# Reading the interface between a minibinder and ribonuclease VapC

The target, ribonuclease VapC: MILVDTSAWIEWLIGSPTGEKLSEHLPEQGEWLVPTMVQLELAKWLTREVGEDKADQVIAFTQVCHVVPLDTEIALAAAESCREHKLATADAIIFATARAQGAMLLTCDAHFEGLPGVTLIEKIRA

The starting binder, 65 residues long: MKLSKKEKKELAERIDALIDELLAKVEQLRREADTSPEARKELERYSIAEPRLMKALERMERERQ

Here is the predicted structure of the unmutated complex.
């Protein structure tokens, strides 16, 4: 199971050089974890950039993956991660979701560097 | 991340391509469902659990007519 965070989603969707590199690590939908926090961040960004219809299409795609809701267990683990790893709230929720699911976290966000179970694809500057 | 007008158009086209691939996979699963329990199970997951997916697919089909 692989959790693709919002930063990796964005690079892949826009087809950047970073997105092309990370595509080698992308799972099939049956092995693809999508936290509801990632759905929230994608929906906000996509609606702003390409409108509600395109945002809804991407959310529909995520619905054939394995969607993981933010529950109490993940929320409490995320609170600890904020302190322990100095993560912002959204990043802590995403990291706690990956840990709870035993999933590898695929990200382009350097804030996750060095954390257990993280594959960091460093951004290629355009 | 903020995108230029050109980048927004390219993103929209890539989303169209992504959904086209999903539609093609659904069609393939429909053809295989009679002989593959795995395909039938996966097709059922797509069709039953995701009303949002069905709305998106129907909207795209209308836009192509």

The site is mostly helical. Target Trp12, Leu13, Ile14, Trp45, Val50, Val58, Ala60, Phe61 and Val64 offer nonpolar surface, while target Glu49, Asp53, Lys54 and Asp56 supply charge. The binder lays its N-terminal loop near target Trp45, runs helix 1 from target Glu49 toward Phe61, and sets helix 2 along the target stretch from Asp53 to Val64.

Every structure and every effect on binding described here is computed rather than measured. Each mutant is made from, and compared with, the best design so far, called the parent. Residues belong to the binder unless assigned to the target.

## Helix 1 and the N-terminal loop

In the middle of helix 1, I19V/L22F is predicted to be a neutral change. Val19 rests against target Gln57 as isoleucine did, while Phe22 lies on target Val64 in place of Phe61. Both positions stay nonpolar and in contact, which may explain the tolerance. The parent is kept.

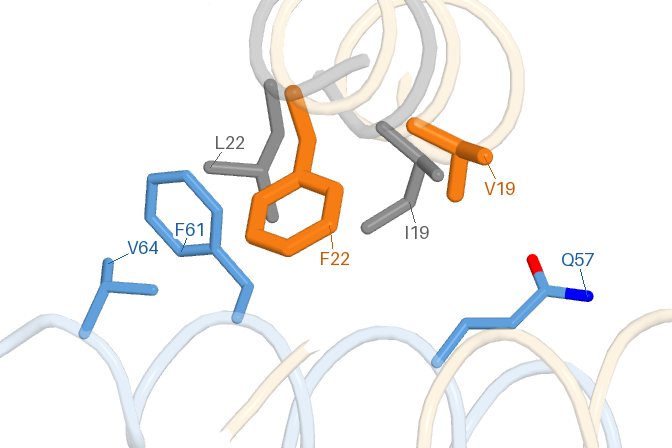
I19V/L22F beside target Gln57, Phe61 and Val64, with old side chains in gray, new ones in orange and target residues in blue. Dashes in these pictures mark polar contacts in a single prediction; the description keeps to bonds found in a majority of the models.

Relative to the parent, R14M/I15W is predicted to make a far poorer binder. The parent's Arg14 hydrogen-bonds to the backbone of target Trp12 and Leu13, and Ile15 fits against target Lys54 and Val58. The mutant cannot be placed reliably. Methionine's side chain cannot donate those bonds and tryptophan may be too bulky, but their effects cannot be separated.

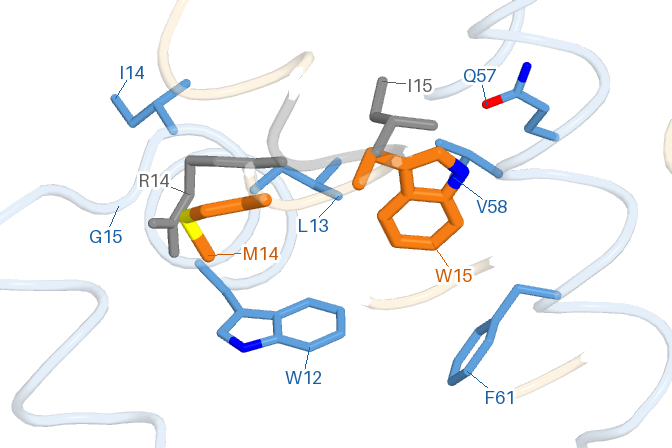
R14M/I15W among target Trp12, Leu13, Gln57, Val58 and Phe61.

Here M1A/R14Y keeps modelled binding about steady, and the parent stays. Ala1 gives up methionine's contacts with target Ile10, Ile14 and Trp45, though Leu3 now reaches target Ile14. Tyr14 lies against target Trp12 and Leu13 instead of bonding to their backbone. The new packing may offset what is lost.

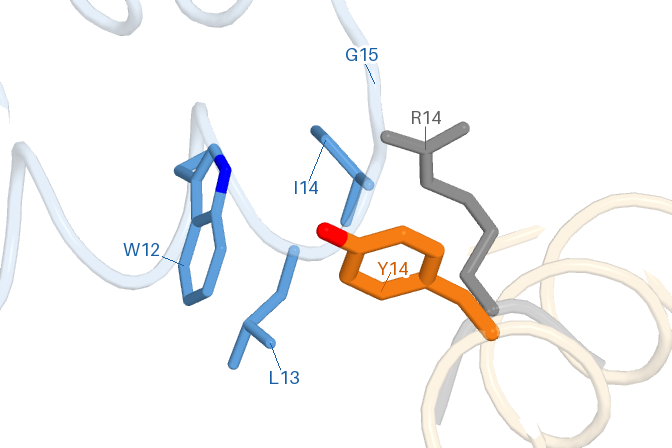
R14Y next to target Trp12, Leu13, Ile14 and Gly15.

The L3E/D16P mutant is expected to be far less able to bind the target. In the parent, Leu3 covers target Trp45 and Glu49, and Asp16 forms a salt bridge with target Lys54. No dependable pose emerges for the mutant. Glutamate would bring negative charge toward target Glu49, while proline removes the bridge and tends to break helices, so either could be responsible.

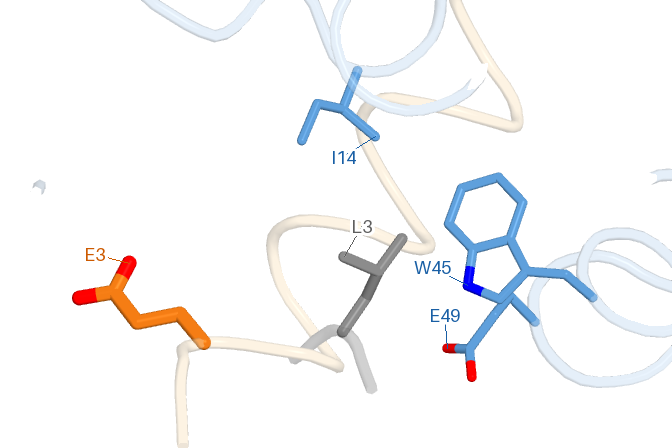
L3E laid onto the parent's pose, near target Ile14, Trp45 and Glu49.

Predicted binding after K8R/E42L is greatly improved, and this mutant becomes the parent. Lys8 merely leaned on target Glu49. Arg8 adds a salt bridge to it and a hydrogen bond to its backbone, a combination suited to the broad guanidinium group. Position 42, formerly without a steady contact, now grazes target Val64, and Ala49 and Leu53 gain contacts with target Ala60 and Gln57, respectively. Arg8 offers the more visible explanation, but the credit belongs to the pair.

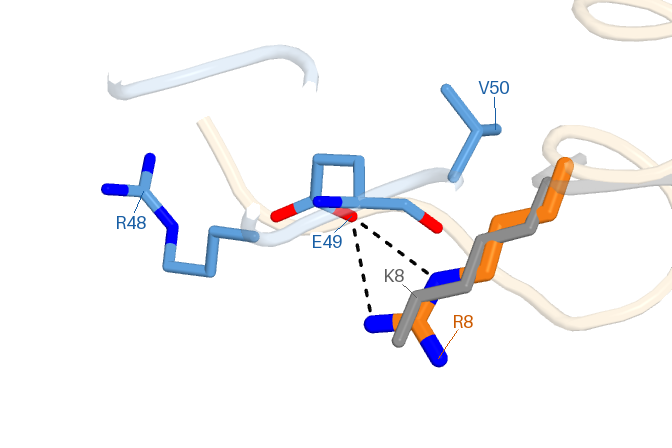
K8R beside target Arg48, Glu49 and Val50.

In the computational screen, R8K/R14H is predicted to weaken binding sharply. Lys8 loses the salt bridge and backbone bond to target Glu49. His14 leaves target Ile14 and Gly15 to contact target Trp12 and Leu13 and bond to their backbone. The result fits an important role for Arg8, although histidine may share the blame.

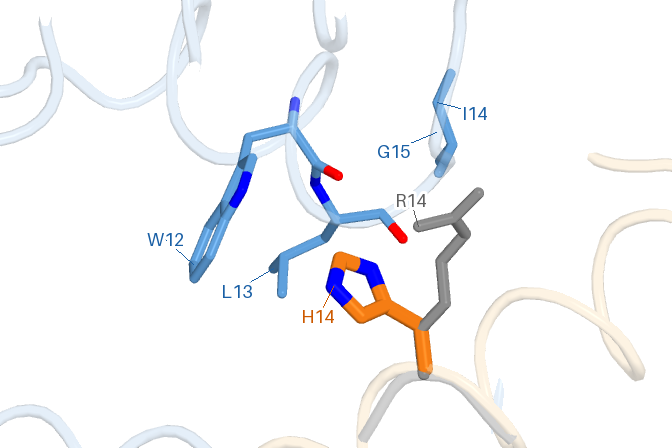
R14H with target Trp12, Leu13, Ile14 and Gly15.

Farther along helix 1, L18R gives what is predicted to be a much worse binder. Leu18 sits against the rings of target Trp12 and Phe61. Arg18 leaves the latter, bonds to the backbone of target Trp12 and pairs with target Glu20. The pose shifts, and Met1 loses its contacts. The new polar bonds apparently cannot repay the cost of putting a charge at this aromatic patch.

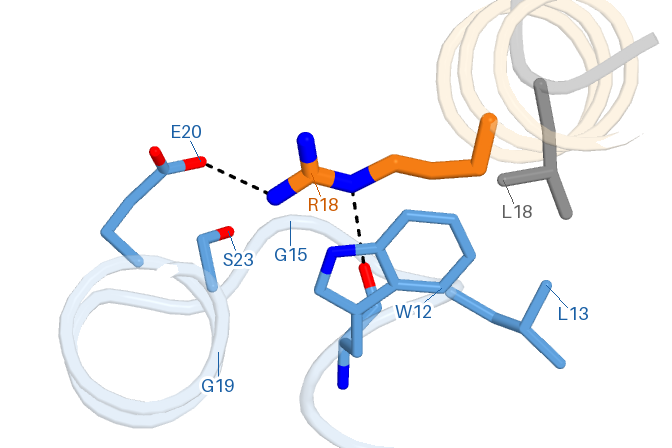
L18R near target Trp12, Leu13 and Glu20, with the parent laid onto the new pose.

## Helix 2 and the margins of the site

Compared with the parent, R52H is modelled as a far poorer binder. Arg52 lies along target Asp56 and forms a salt bridge with it, whereas His52 touches target Ala60 instead. Histidine is shorter and mostly uncharged, so the missing bridge is a plausible cause. As a lone mutation, this ties the loss to position 52.

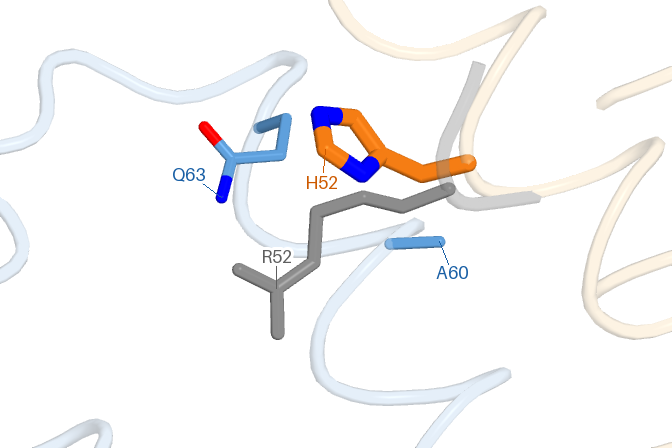
R52H near target Ala60 and Gln63, with the parent laid onto the new pose.

Here L29Y raises predicted binding and is carried forward. Neither leucine nor tyrosine at this helix 1 position makes steady contact with the target. Elsewhere, Arg14 regains the starting design's bonds to the backbone of target Trp12 and Leu13, and Leu42 settles onto target Val64. The effect may be indirect, since local contacts do not explain it.

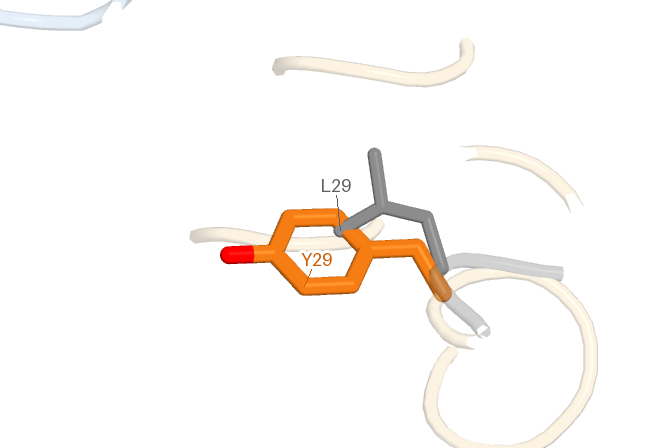
L29Y, with the parent laid onto the new pose and no target residue close enough to draw.

The R52E/E63K mutant is expected to bind much less well. In the current parent, Arg52 pairs with target Asp56, rests on target Ile59 and Ala60, and hydrogen-bonds to target Gln63. Glu52 keeps none of this. Lys63 turns a like-charge encounter with target Asp53 into a salt bridge, but that seems too little to make up for the arginine.

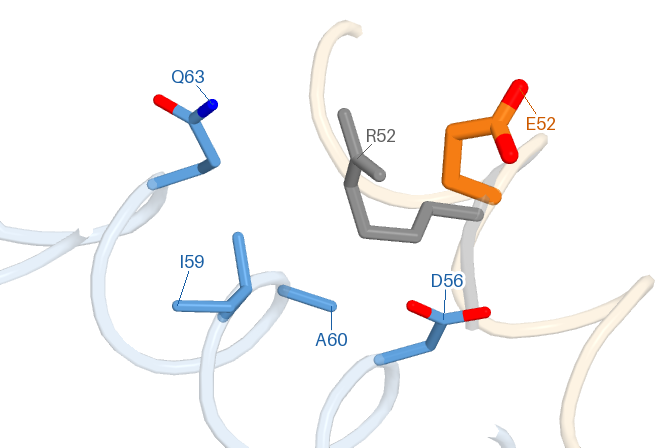
R52E facing target Asp56, Ile59, Ala60 and Gln63.

## The nonpolar patches under the loop and helix 1

Computed binding after L18V is essentially unchanged, so the parent keeps leucine. Val18 still reaches target Trp12 and Phe61, although Arg14 slips off target Ile14. Set beside L18R, this suggests that the aromatic patch accepts a smaller side chain if it stays nonpolar.

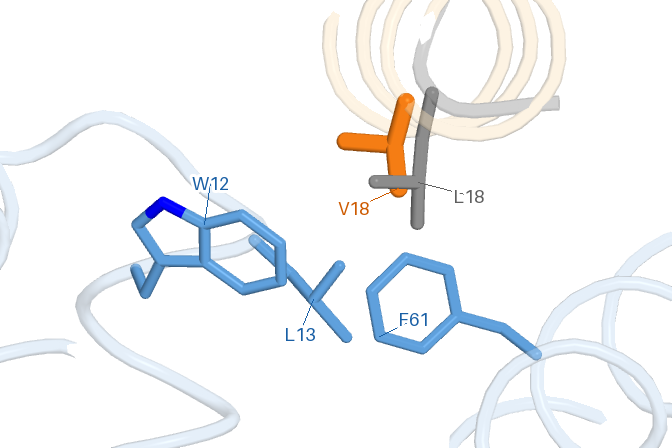
L18V against target Trp12, Leu13 and Phe61.

With mutations near opposite ends of the chain, M1E/R59V is predicted to be a worse binder. Glu1 only brushes target Glu49, abandoning methionine's packing against target Ile10 and Ile14 and its backbone bond to target Trp45. Val59 still touches target Asp53 but cannot make arginine's salt bridges to target Asp53 and Asp56. Since M1A/R14Y tolerated losing Met1, the bridges are suspect, though glutamate may cost more than alanine.

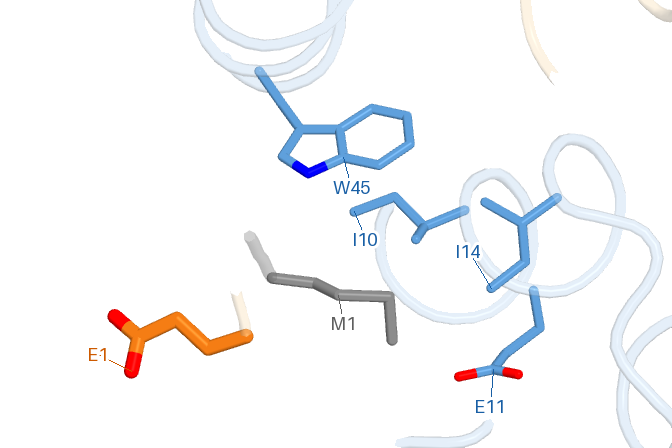
M1E near target Ile10, Glu11, Ile14 and Trp45.

In the screen, L22H is predicted to weaken binding greatly. His22 touches target Phe61 and Val64, just as leucine did. Elsewhere some contacts form, but Lys25 loses its hydrogen bond to target Gln29, and Arg45 leaves target Cys65 and His66. Burying a polar ring against nonpolar surface is probably costly even when its partners stay the same.

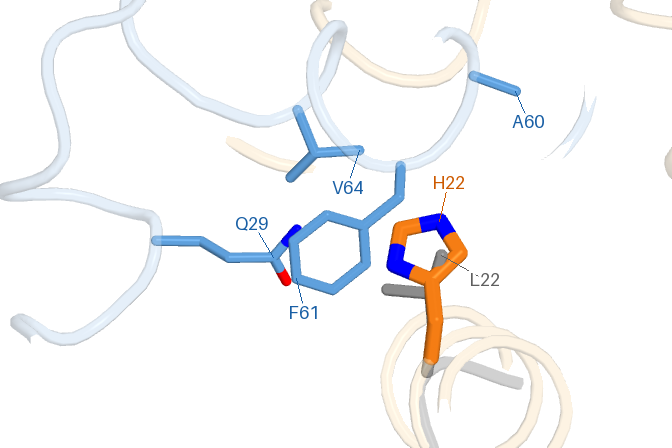
L22H among target Gln29, Ala60, Phe61 and Val64.

## Along the target helix from Asp53 to Val64

Relative to the parent, A49S/R52K is computed to be a far poorer binder. Position 49 trades target Ala60 for Gln63. Lys52 keeps the salt bridge with target Asp56 but lacks arginine's contacts with target Ile59, Ala60 and Gln63. Positive charge alone may therefore be insufficient at position 52, though the serine could also contribute.

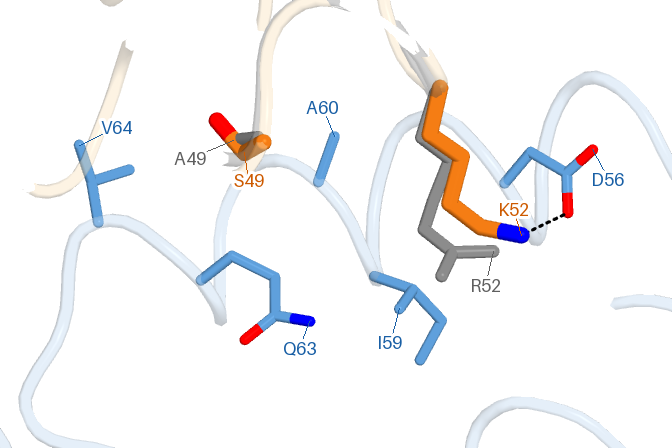
A49S/R52K along target Asp56, Ile59, Ala60, Gln63 and Val64.

Here E44K/L53A lowers predicted binding steeply. Position 44 has no steady target contact in either form. Leu53 spans target Gln57 and Ala60, whereas alanine reaches only the latter, and Leu42 and Ala49 lose their packing too. The missing leucine bulk is the likelier cause, but the charge reversal is not tested separately.

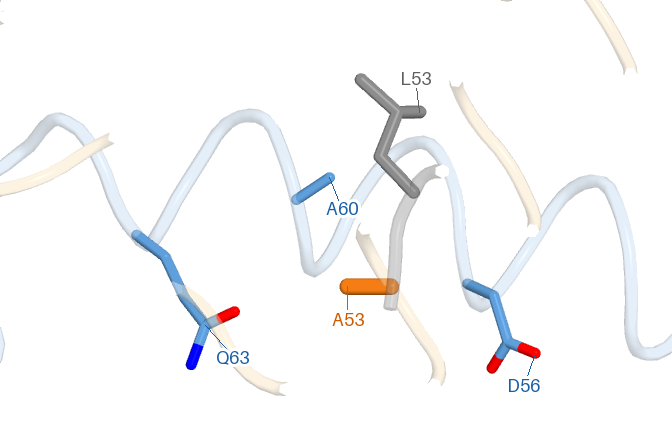
L53A near target Asp56, Ala60 and Gln63, with the parent laid onto the new pose.

The I15Y/A49F mutant is expected to be far less able to bind. The parent tucks Ile15 against target Lys54 and Val58, and Ala49 against target Ala60. With rings at both positions, no trustworthy arrangement of the complex is found. Crowding is a reasonable guess and would also fit R14M/I15W, but neither mutant isolates position 15.

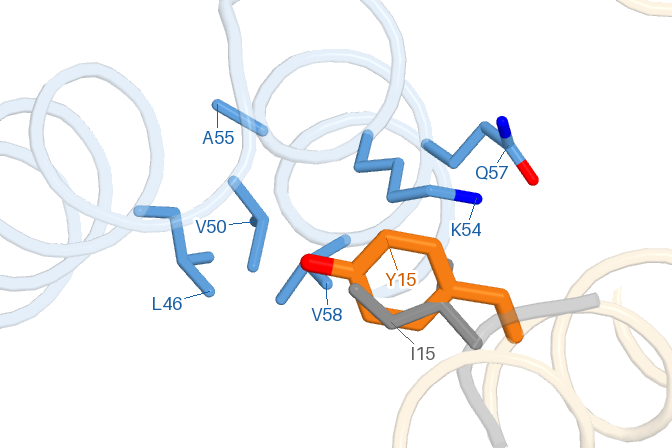
I15Y among target Leu46, Val50, Lys54, Gln57 and Val58.

Modelled binding after L18F/E38R is reduced. Phe18 keeps leucine's partners, target Trp12 and Phe61, and Arg38 replaces a like-charge approach to target Glu28 with a salt bridge. Yet Leu22 and Leu42 both come away from target Val64. Either mutation might disturb that packing, at a cost greater than the bridge is worth.

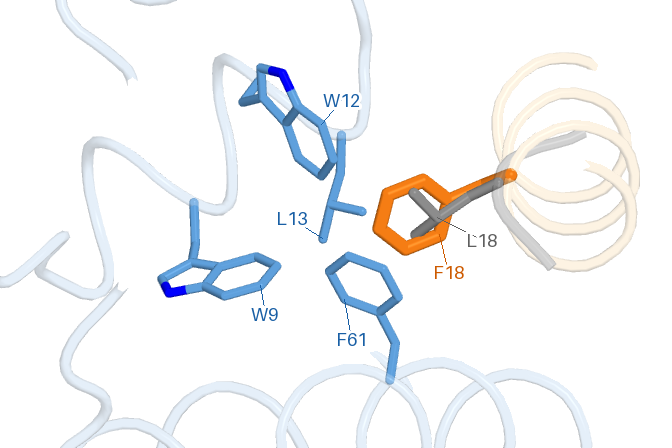
L18F beside target Trp9, Trp12, Leu13 and Phe61.

In the screen, A12M/M60E is predicted to strengthen binding, and both mutations are kept. Ala12 scarcely reached target Val50 and Lys54, while the longer Met12 rests against both. Met60 simply lay on target Asp53 and Lys54. Glu60 stays against the former, forms a salt bridge with the latter and hydrogen-bonds to target Gln57. Both side chains appear better matched to their surroundings, though their separate shares are unknown.

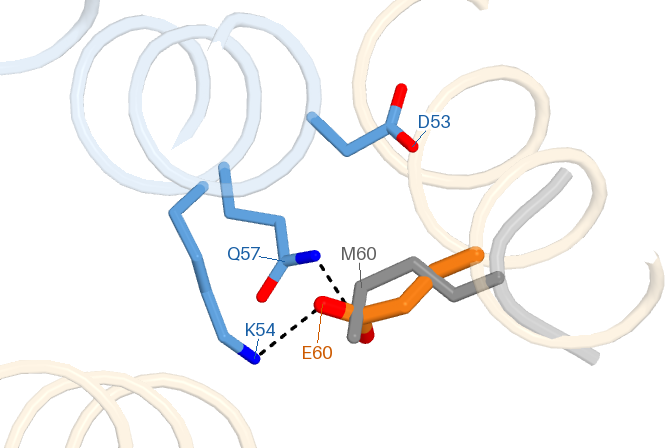
M60E with target Asp53, Lys54 and Gln57.

## The whole interface

The best design carries K8R/A12M/L29Y/E42L/M60E. It is predicted to bind far better than the start, and its interface is modelled with confidence.

Its sequence: MKLSKKERKELMERIDALIDELLAKVEQYRREADTSPEARKLLERYSIAEPRLMKALEREERERQ

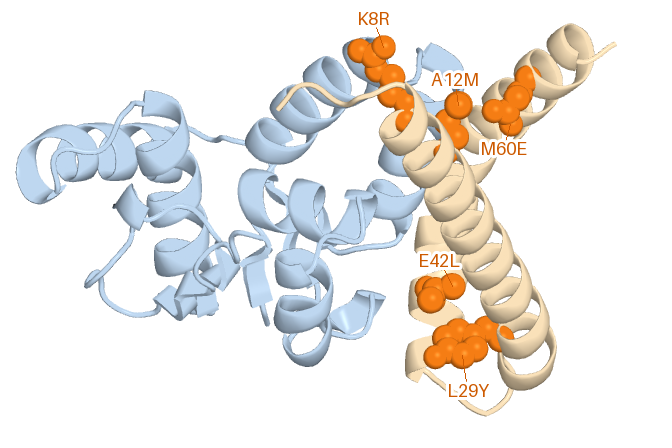
The final complex, with the target in pale blue, the binder in pale orange and the side chains that differ from the start as orange spheres.

Against VapC, the predictions favor a nonpolar center built from aliphatic side chains. Leu11 and Met12 cover target Val50, Ile15 meets target Val58, and leucine or valine at position 18 joins Leu22 on target Phe61. On helix 2, a small Ala49 and a larger Leu53 share target Ala60. Tyrosine is preferred to leucine at position 29, although it makes no steady contact.

Around that center, the predictions favor arginines facing the target's acids: Arg8 at target Glu49, Arg52 at target Asp56, and Arg59 at target Asp53 and Asp56. Of these, only Arg52 is supported by a single mutation. Acidic Asp16 and Glu60 answer target Lys54.

The predictions argue most directly against arginine at position 18 and histidine at 22 or 52. Paired mutations also caution against large rings at 15, 18 or 49, acids in the N-terminal loop or at 52, proline within helix 1, and trimming Leu53. They do not favor adding a salt bridge at the expense of the central nonpolar packing.